Reading an antibody interface with gonadal protein gdl

The starting design is an antibody Fv that sits against a mostly helical surface of gonadal protein gdl from Drosophila melanogaster.

Target: MADIPATSEGSANTSEAVVEYQQPTPEFLQRKIYFLVDQLRTYHSELPENLQTRISYDLLTELANCVLNDGIFVIVKALMELQHETERHLIKIRMQAENEYEIEVAEWRSKIKDPEELRHILGLMKIKHTKKLHESDTKIIEILDQKVNDQQSTLQKAGVPGFYVTENPKEIKIQMFLLDFILRLSRLKYEPGK

Starting design: VH: EVQLVESGGGLVQPGGSLRLSCAASGFTFSSGYYMSWIRQAPGKGLEWLARIDWDDDKYYSTSLKSRLTISRDNSKNTLYLQLNSLRAEDTAVYYCARGIVYWMEGYKYYFDSWGQGTLVTVSS VL: DIQLTQSPSSLSASVGDRVTITCRASQSVSSSYLAWYQQKPGKAPKLLIYDASNRATGIPSRFSGSGSGTDFTLTISSLQPEDFATYYCQQWSSWPLTFGQGTKVEIK

Predicted complex (target, then binder):
């Protein structure tokens, strides 16, 4: 029996061992805050001046503190995944409506032999289908708007600075830039080992 | 389907003015999109000119700012570019383009839909 | 302003070839906010890639993008007849947004 070195035995022992989470030192956290603020100031400086005046440096500092322990990144990623799933579902609904229309057209083509009568019926069906699509698109917009409202509320309750429920376009624009900043920070590699 | 159709191009003399139009269908300007004008001189690359956001904020190329005005008419779902004090180097195909703003992904300043363009020729 | 320089300015290739186009930025394109467009003669540009590596809807899998910082690459893994066109990169990390000068891909 071959005697294999026990480097894999260290791996086998991890099934019971929880990787001990090391609490970050105050010095580590202070360096991380400075790094995050520096990144946020870079992102801020990239904006046109009219947007720079609407996003204060104090807000950037609050945002850096908010994401310091990575918990907000988990929430934002989860909200993003839910948003994408909702969008895929809405696309499927719209595609099914088109398929149902095509099936109905085929049924009428098989039932009506007079070309003039068929043309008249298909014309009426196109009008009906167009109205149905408009109603469907209106409902889709309402679902997406409610989703934005729910996500604003979730971020507000999570304590993310600058988020609250609003329908004001100028305020929504600022929230979208704050969300972009959070997403950009989430892609950075700051912590050693992860 | 999203469609963008530019019009209003043509032959103009140097110093002249033109107003370009971009008729949009398949979406509305008030639904979280931004619109831009981009031009391309014959045999040359793409040059961004102006942007209007869904909240009506407007942005211009620094070099052309004094000669351009971007605007829109939401009731006609139409974007406009006013070109003033035209010069020979303004000869180009002028495109309108749409950018999408997604809530969870932030502002994206790339263009997912383009019109086929309208030609402006500035020649004496 | 971020200046984008594409290499090569033009190239000739055969159907089936792997084609690589580079885009170099004069300063870092933060968060890899870079797009690629395809433009055929007499046509409007068409979005291929956004965020450096994400294919736009309906774009075939032979198109891929990569890179970060100042260096970005568009790759066409197996060139098809419909891929002969001019390709542009565009950044949007820093205002104002800017385009590369273009790379023309021609049939050999």
């Amino acid at each position: 029996m071959a005697d294999i070195p026990a480097t894999s035995e260290g791996s086998a022992n991890t099934s019971e061992a929880v990787v001990e989470y090391q609490q970050p030192t105050p010095e580590f956290l202070q360096r991380k805050i400075y790094f995050l603020v520096d990144q946020l100031r870079t992102y801020h400086s990239e904006l046109p001046e009219n947007l720079q005046t609407r996003i204060s440096y104090d807000l950037l500092t609050e945002l850096a503190n908010c994401v310091l322990n990575d918990g907000i990144f988990v929430i934002v990623k989860a909200l993003m995944e839910l948003q994408h799933e909702t969008e895929r579902h809405l696309i499927k609904i719209r595609m099914q409506a088109e398929n149902e229309y095509e099936i109905e057209v085929a049924e009428w083509r098989s039932k009506i032999k007079d070309p003039e009568e068929l043309r008249h019926i298909l014309g009426l069906m196109k009008i009906k289908h167009t109205k149905k699509l408009h109603e469907s698109d209106t409902k889709i917009i309402e679902i997406l708007d409610q989703k934005v409202n729910d996500q604003q509320s979730t971020l507000q309750k999570a304590g993310v600075p600058g988020f609250y429920v609003t329908e004001n376009p100028k305020e929504i624009k600022i929230q979208m830039f704050l969300l972009d900043f959070i997403l950009r920070l989430s892609r950075l590699k700051y912590e050693p080992g992860k | 389907e999203v469609q963008l159709v530019e019009s209003g191009g043509g032959l103009v003399q140097p110093g002249g003015s033109l107003r370009l139009s971009c008729a949009a269908s398949g979406f509305t300007f008030s639904s979280g999109y931004y619109m831009s004008w981009i031009r391309q001189a014959p045999g040359k690359g793409l040059e961004w000119l102006a942007r209007i956001d869904w909240d009506d904020d407007k942005y211009y190329s620094t070099s052309l700012k004094s000669r351009l005005t971007i605007s829109r008419d939401n009731s006609k779902n139409t974007l406009y570019l006013q070109l003033n004090s035209l010069r020979a180097e303004d000869t180009a195909v002028y495109y309108c383009a749409r950018g999408i703003v997604y809530w969870m992904e932030g502002y994206k300043y790339y263009f997912d839909s383009w019109g086929q363009g309208t030609l402006v020729t500035v020649s004496s | 302003d971020i200046q984008l320089t594409q290499s090569p300015s033009s190239l000739s290739a055969s159907v089936g070839d792997r084609v690589t186009i580079t885009c170099r930025a004069s300063q870092s394109v933060s968060s890899s906010y870079l797009a690629w467009y395809q433009q055929k003669p007499g046509k409007a540009p068409k979005l291929l890639i956004y965020d450096a590596s994400n294919r736009a809807t309906g774009i075939p899998s032979r198109f891929s993008g990569s890179g970060s910082g100042t260096d970005f690459t568009l790759t066409i893994s197996s060139l098809q007849p419909e891929d002969f066109a001019t390709y542009y990169c565009q950044q949007w990390s820093s205002w104002p947004l800017t385009f590369g000068q273009g790379t023309k891909v021609e049939i050999k």

Numbering is sequential along each chain, and binder residues carry VH or VL. VH W103 and VH M104 lie on a largely hydrophobic patch, while VH D53, D55 and D57 pair with gdl K173. The VL loops meet gdl E46, P48, D180 and R184.

All structures and binding outcomes here are computed, not measured. Each candidate is built on the best design so far, called the reference.

VL S94 rests against gdl E46. True or false: VL S94->K would outperform the reference? False, the two are predicted to tie. The lysine also rests on E46, without forming the salt bridge their charges might suggest.

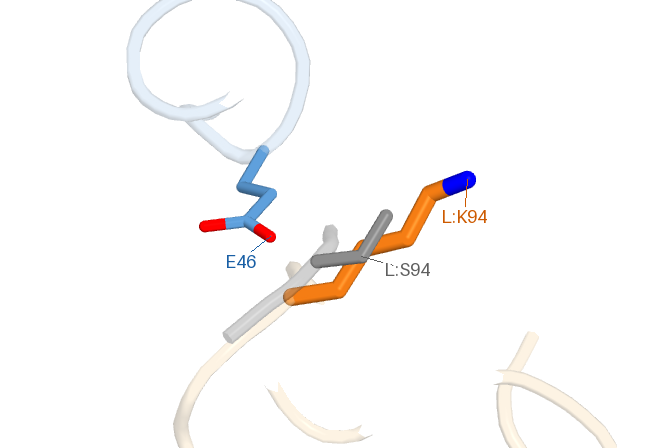
VL S94->K beside gdl E46, with the old side chain gray, the new one orange and the target blue. Here and below, any dashes link polar atoms that lie close in one sampled model; the text counts only contacts that most of the models share.

VH Y109 lies against gdl F177, and VL S31 hydrogen-bonds to gdl R184. Which binds more strongly, VH Y109->I + VL S31->E or the reference? The reference, by prediction. Neither new residue keeps a steady contact, even though glutamate could in principle pair with arginine. Either loss may explain the decline.

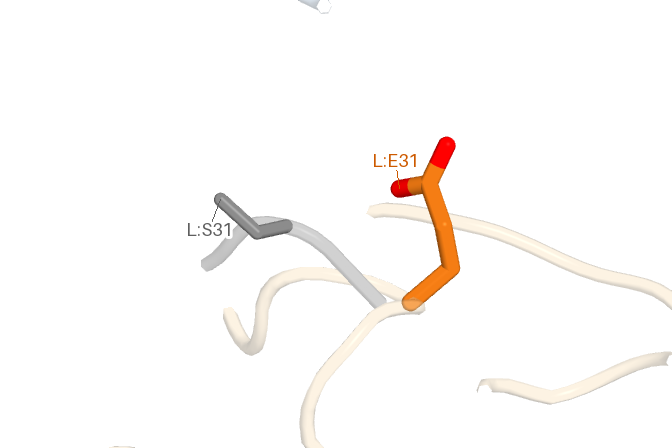
VL S31->E, with the old binder laid onto the new pose.

VH S31 and VL R55 have no lasting contact with gdl. Is VH S31->R + VL R55->L good or bad for binding? Neither, in the model. The arginine forms a salt bridge with gdl D145, but contacts with gdl M176 and K173 lapse elsewhere, perhaps offsetting it.

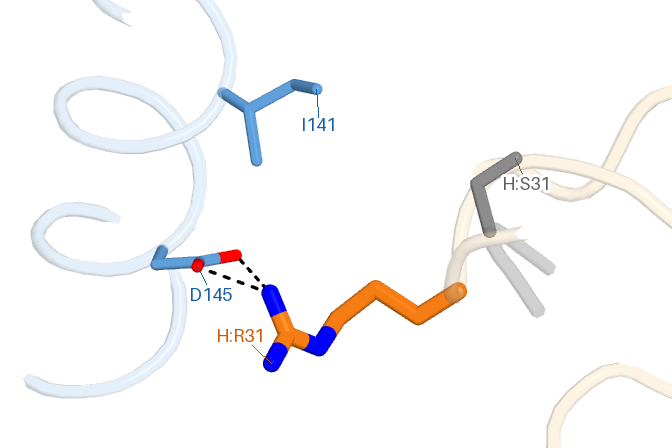
VH S31->R with gdl I141 and D145.

VL A56 does not engage the target. Is VL A56->E worse at binding than the reference? No, it is predicted to be better, and it becomes the new reference. The glutamate does not engage gdl either, so the contacts leave this gain unexplained.

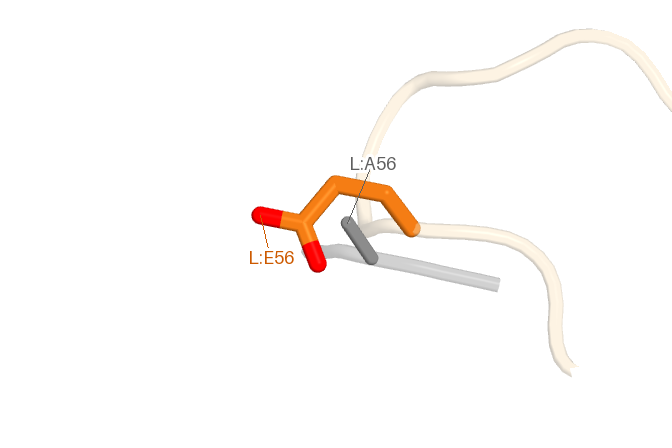
A close view of VL A56->E.

VH S31 still lacks a partner, and VL S94 touches gdl E46. Would skipping VH S31->R + VL S94->K mean missing a better binder? No, predicted binding is about the same. The arginine reaches gdl D145 and I172, and the lysine stays on E46. VH W54, however, leaves gdl P169 and I172, which may amount to an even trade.

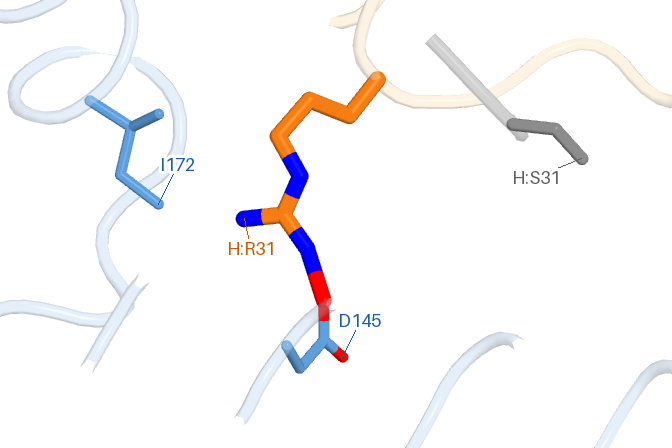
VH S31->R with gdl D145 and I172, the old binder laid onto the new pose.

VH M35 makes no steady contact with gdl. True or false: VH M35->W would beat the reference? False, the model has them level. The tryptophan stays off the target. VH F27 gains contacts with gdl R94, D137 and I140, while VL S30 loses its hydrogen bond to gdl R184, possibly cancelling the benefit.

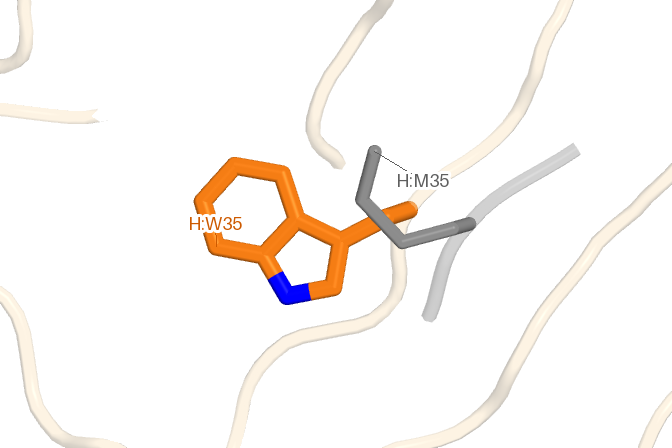
A close view of VH M35->W.

VH G32, VL E56 and VL W92 all lack target partners. How does VH G32->D + VL E56->A + VL W92->Y rank against the reference? They look equivalent in the prediction. None of the new residues engages gdl, and a salt bridge gained between VH D57 and gdl R54 brings no evident advantage.

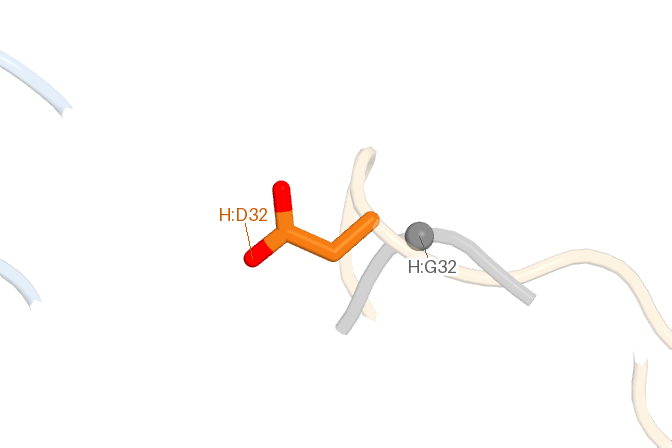
A close view of VH G32->D.

VH R51 likewise has no hold on gdl. Is VH R51->Y + VL E56->A + VL W92->Y good or bad for binding? Neither, as computed. The contacts are essentially unchanged, and the reference keeps VL E56.

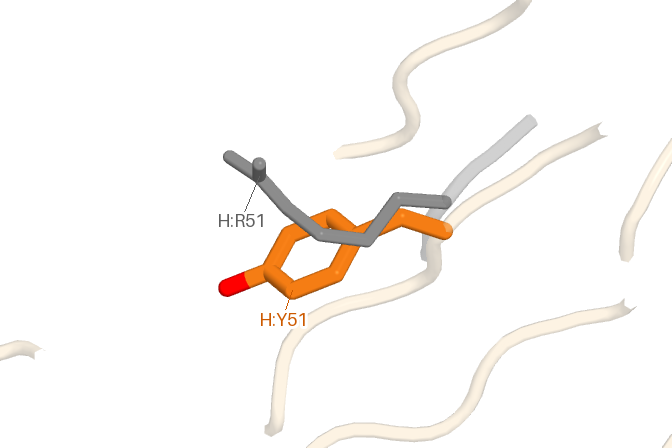
A close view of VH R51->Y.

VH V101 touches gdl M176 and VL S94 touches gdl E46, while VH I100 has no partner. Is VH I100->T + VH V101->Y + VL S94->K worse than the reference? No, their predicted binding is comparable. The tyrosine and lysine inherit the same partners and the threonine finds none, so the added bulk seems to buy little.

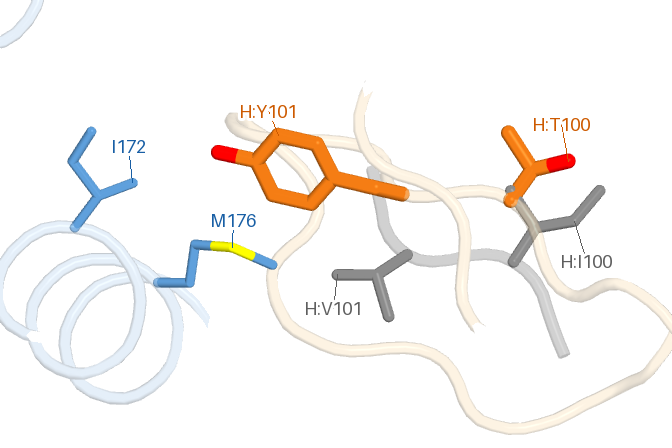
VH V101->Y + VH I100->T with gdl I172 and M176.

VH S31, VH I100 and VL W92 make no lasting target contacts. Would dropping VH S31->Y + VH I100->T + VL W92->Y mean missing a better binder? Yes, it is predicted to bind slightly better, and all three substitutions enter the reference. Only VH Y31 reaches gdl, grazing V148, I172 and M176. Its ring may extend the hydrophobic contact, though its contribution is not isolated.

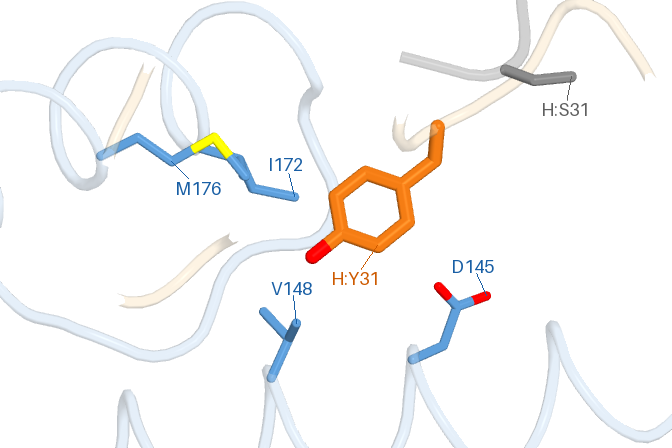
VH S31->Y with gdl D145, V148, I172 and M176.

VH D55 pairs with gdl K173 and makes a backbone hydrogen bond with gdl K170. VH W103 nestles among gdl V148, Q151, Q152, F163, I172, Q175, M176 and L179. True or false: VH D55->E + VH W103->M would outperform the reference? False, a tie is predicted. Glutamate keeps the salt bridge but not the hydrogen bond, and methionine retains Q152, F163, Q175 and M176. New hydrogen bonds from VH Y31 to gdl L144 and D145 may compensate.

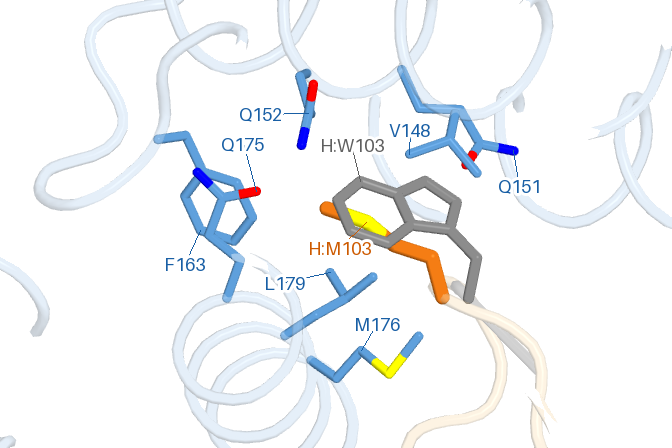
VH W103->M with gdl V148, Q151, Q152, F163, Q175, M176 and L179.

VL S94 touches gdl E46, while VL W95 bonds to it backbone to backbone and leans on gdl P48. Which binds more strongly, VL S94->H + VL W95->V or the reference? The reference is expected to. Histidine keeps the E46 contact, but valine only brushes P48 and the backbone bond disappears. Aromatic rings sit well against proline, so losing the tryptophan is the likelier cause.

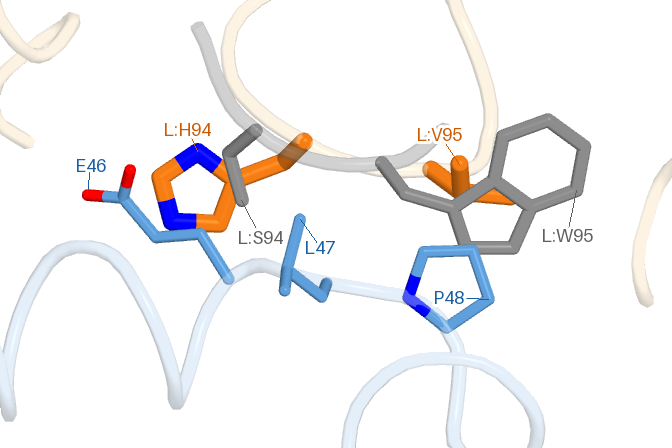
VL S94->H + VL W95->V with gdl E46, L47 and P48.

Neither VH M35 nor VL E56 holds on to gdl. Is VH M35->W + VL E56->A good or bad for binding? Good, by prediction, and this candidate becomes the reference. Both new residues stay off the target, but VH F27 now meets gdl R94 and D137 and VH F29 meets gdl L90, while VH W54 loses contacts. The tryptophan may reposition the neighbouring loop. It only tied on its own, however, so any benefit seems to depend on the accompanying substitutions.

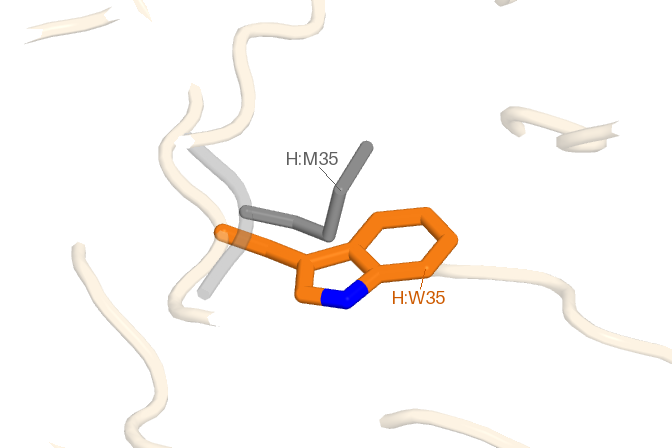
A close view of VH M35->W.

VH D53 forms a salt bridge with gdl K173, and VL S93 grazes gdl E46. Is VH D53->F + VL S93->H worse than the reference? Yes, predicted binding is far worse. Phenylalanine lies against gdl K173 and F177, histidine hydrogen-bonds to gdl E46 and R184, and VH F29 changes partners. Removing a countercharge from K173 plausibly outweighs the additions, although neither substitution is tested alone.

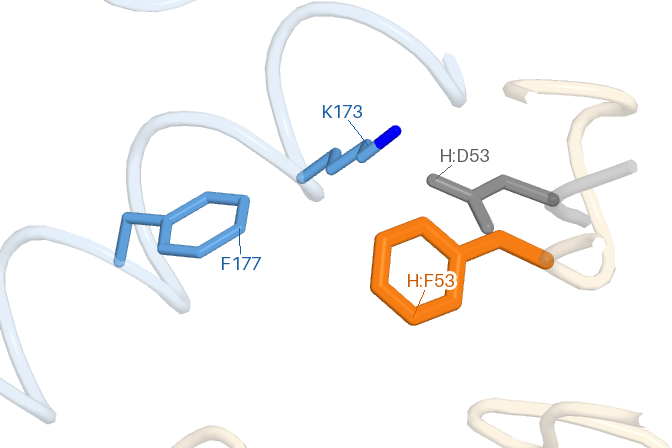
VH D53->F with gdl K173 and F177.

The best design overall carries VH S31->Y + VH M35->W + VH I100->T + VL W92->Y, with VL A56 restored. It is predicted to bind far better than the start, with a confidently modelled interface.

Final design: VH: EVQLVESGGGLVQPGGSLRLSCAASGFTFSYGYYWSWIRQAPGKGLEWLARIDWDDDKYYSTSLKSRLTISRDNSKNTLYLQLNSLRAEDTAVYYCARGTVYWMEGYKYYFDSWGQGTLVTVSS VL: DIQLTQSPSSLSASVGDRVTITCRASQSVSSSYLAWYQQKPGKAPKLLIYDASNRATGIPSRFSGSGSGTDFTLTISSLQPEDFATYYCQQYSSWPLTFGQGTKVEIK

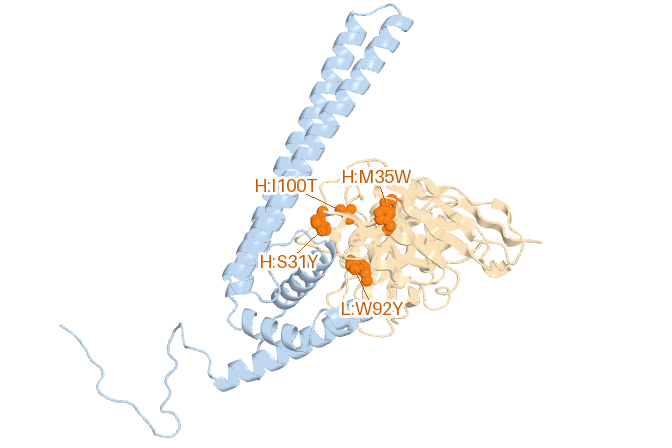
The final complex, with gdl pale blue, the binder pale orange and side chains that differ from the start as orange spheres.

The predictions favor acidic side chains at VH 53, 55 and 57 around gdl K170 and K173. They favor large hydrophobic residues at VH 103 and 104, against the patch that includes gdl L79, M80, F163 and L179. Aromatic rings suit VH 27 and 29 near gdl R94 and I140, VH 31 near gdl I172 and M176, and VL 95 on gdl P48. Hydroxyl-bearing residues at VL 30, 31 and 33 supply hydrogen bonds to gdl E46, D180 and R184.

The warnings all come from paired substitutions. They argue against removing the charge at VH 53, shrinking VL 95, or replacing VH Y109 and VL S31 together. Adding a positive charge near gdl E46 or D145 brings no predicted gain in these candidates.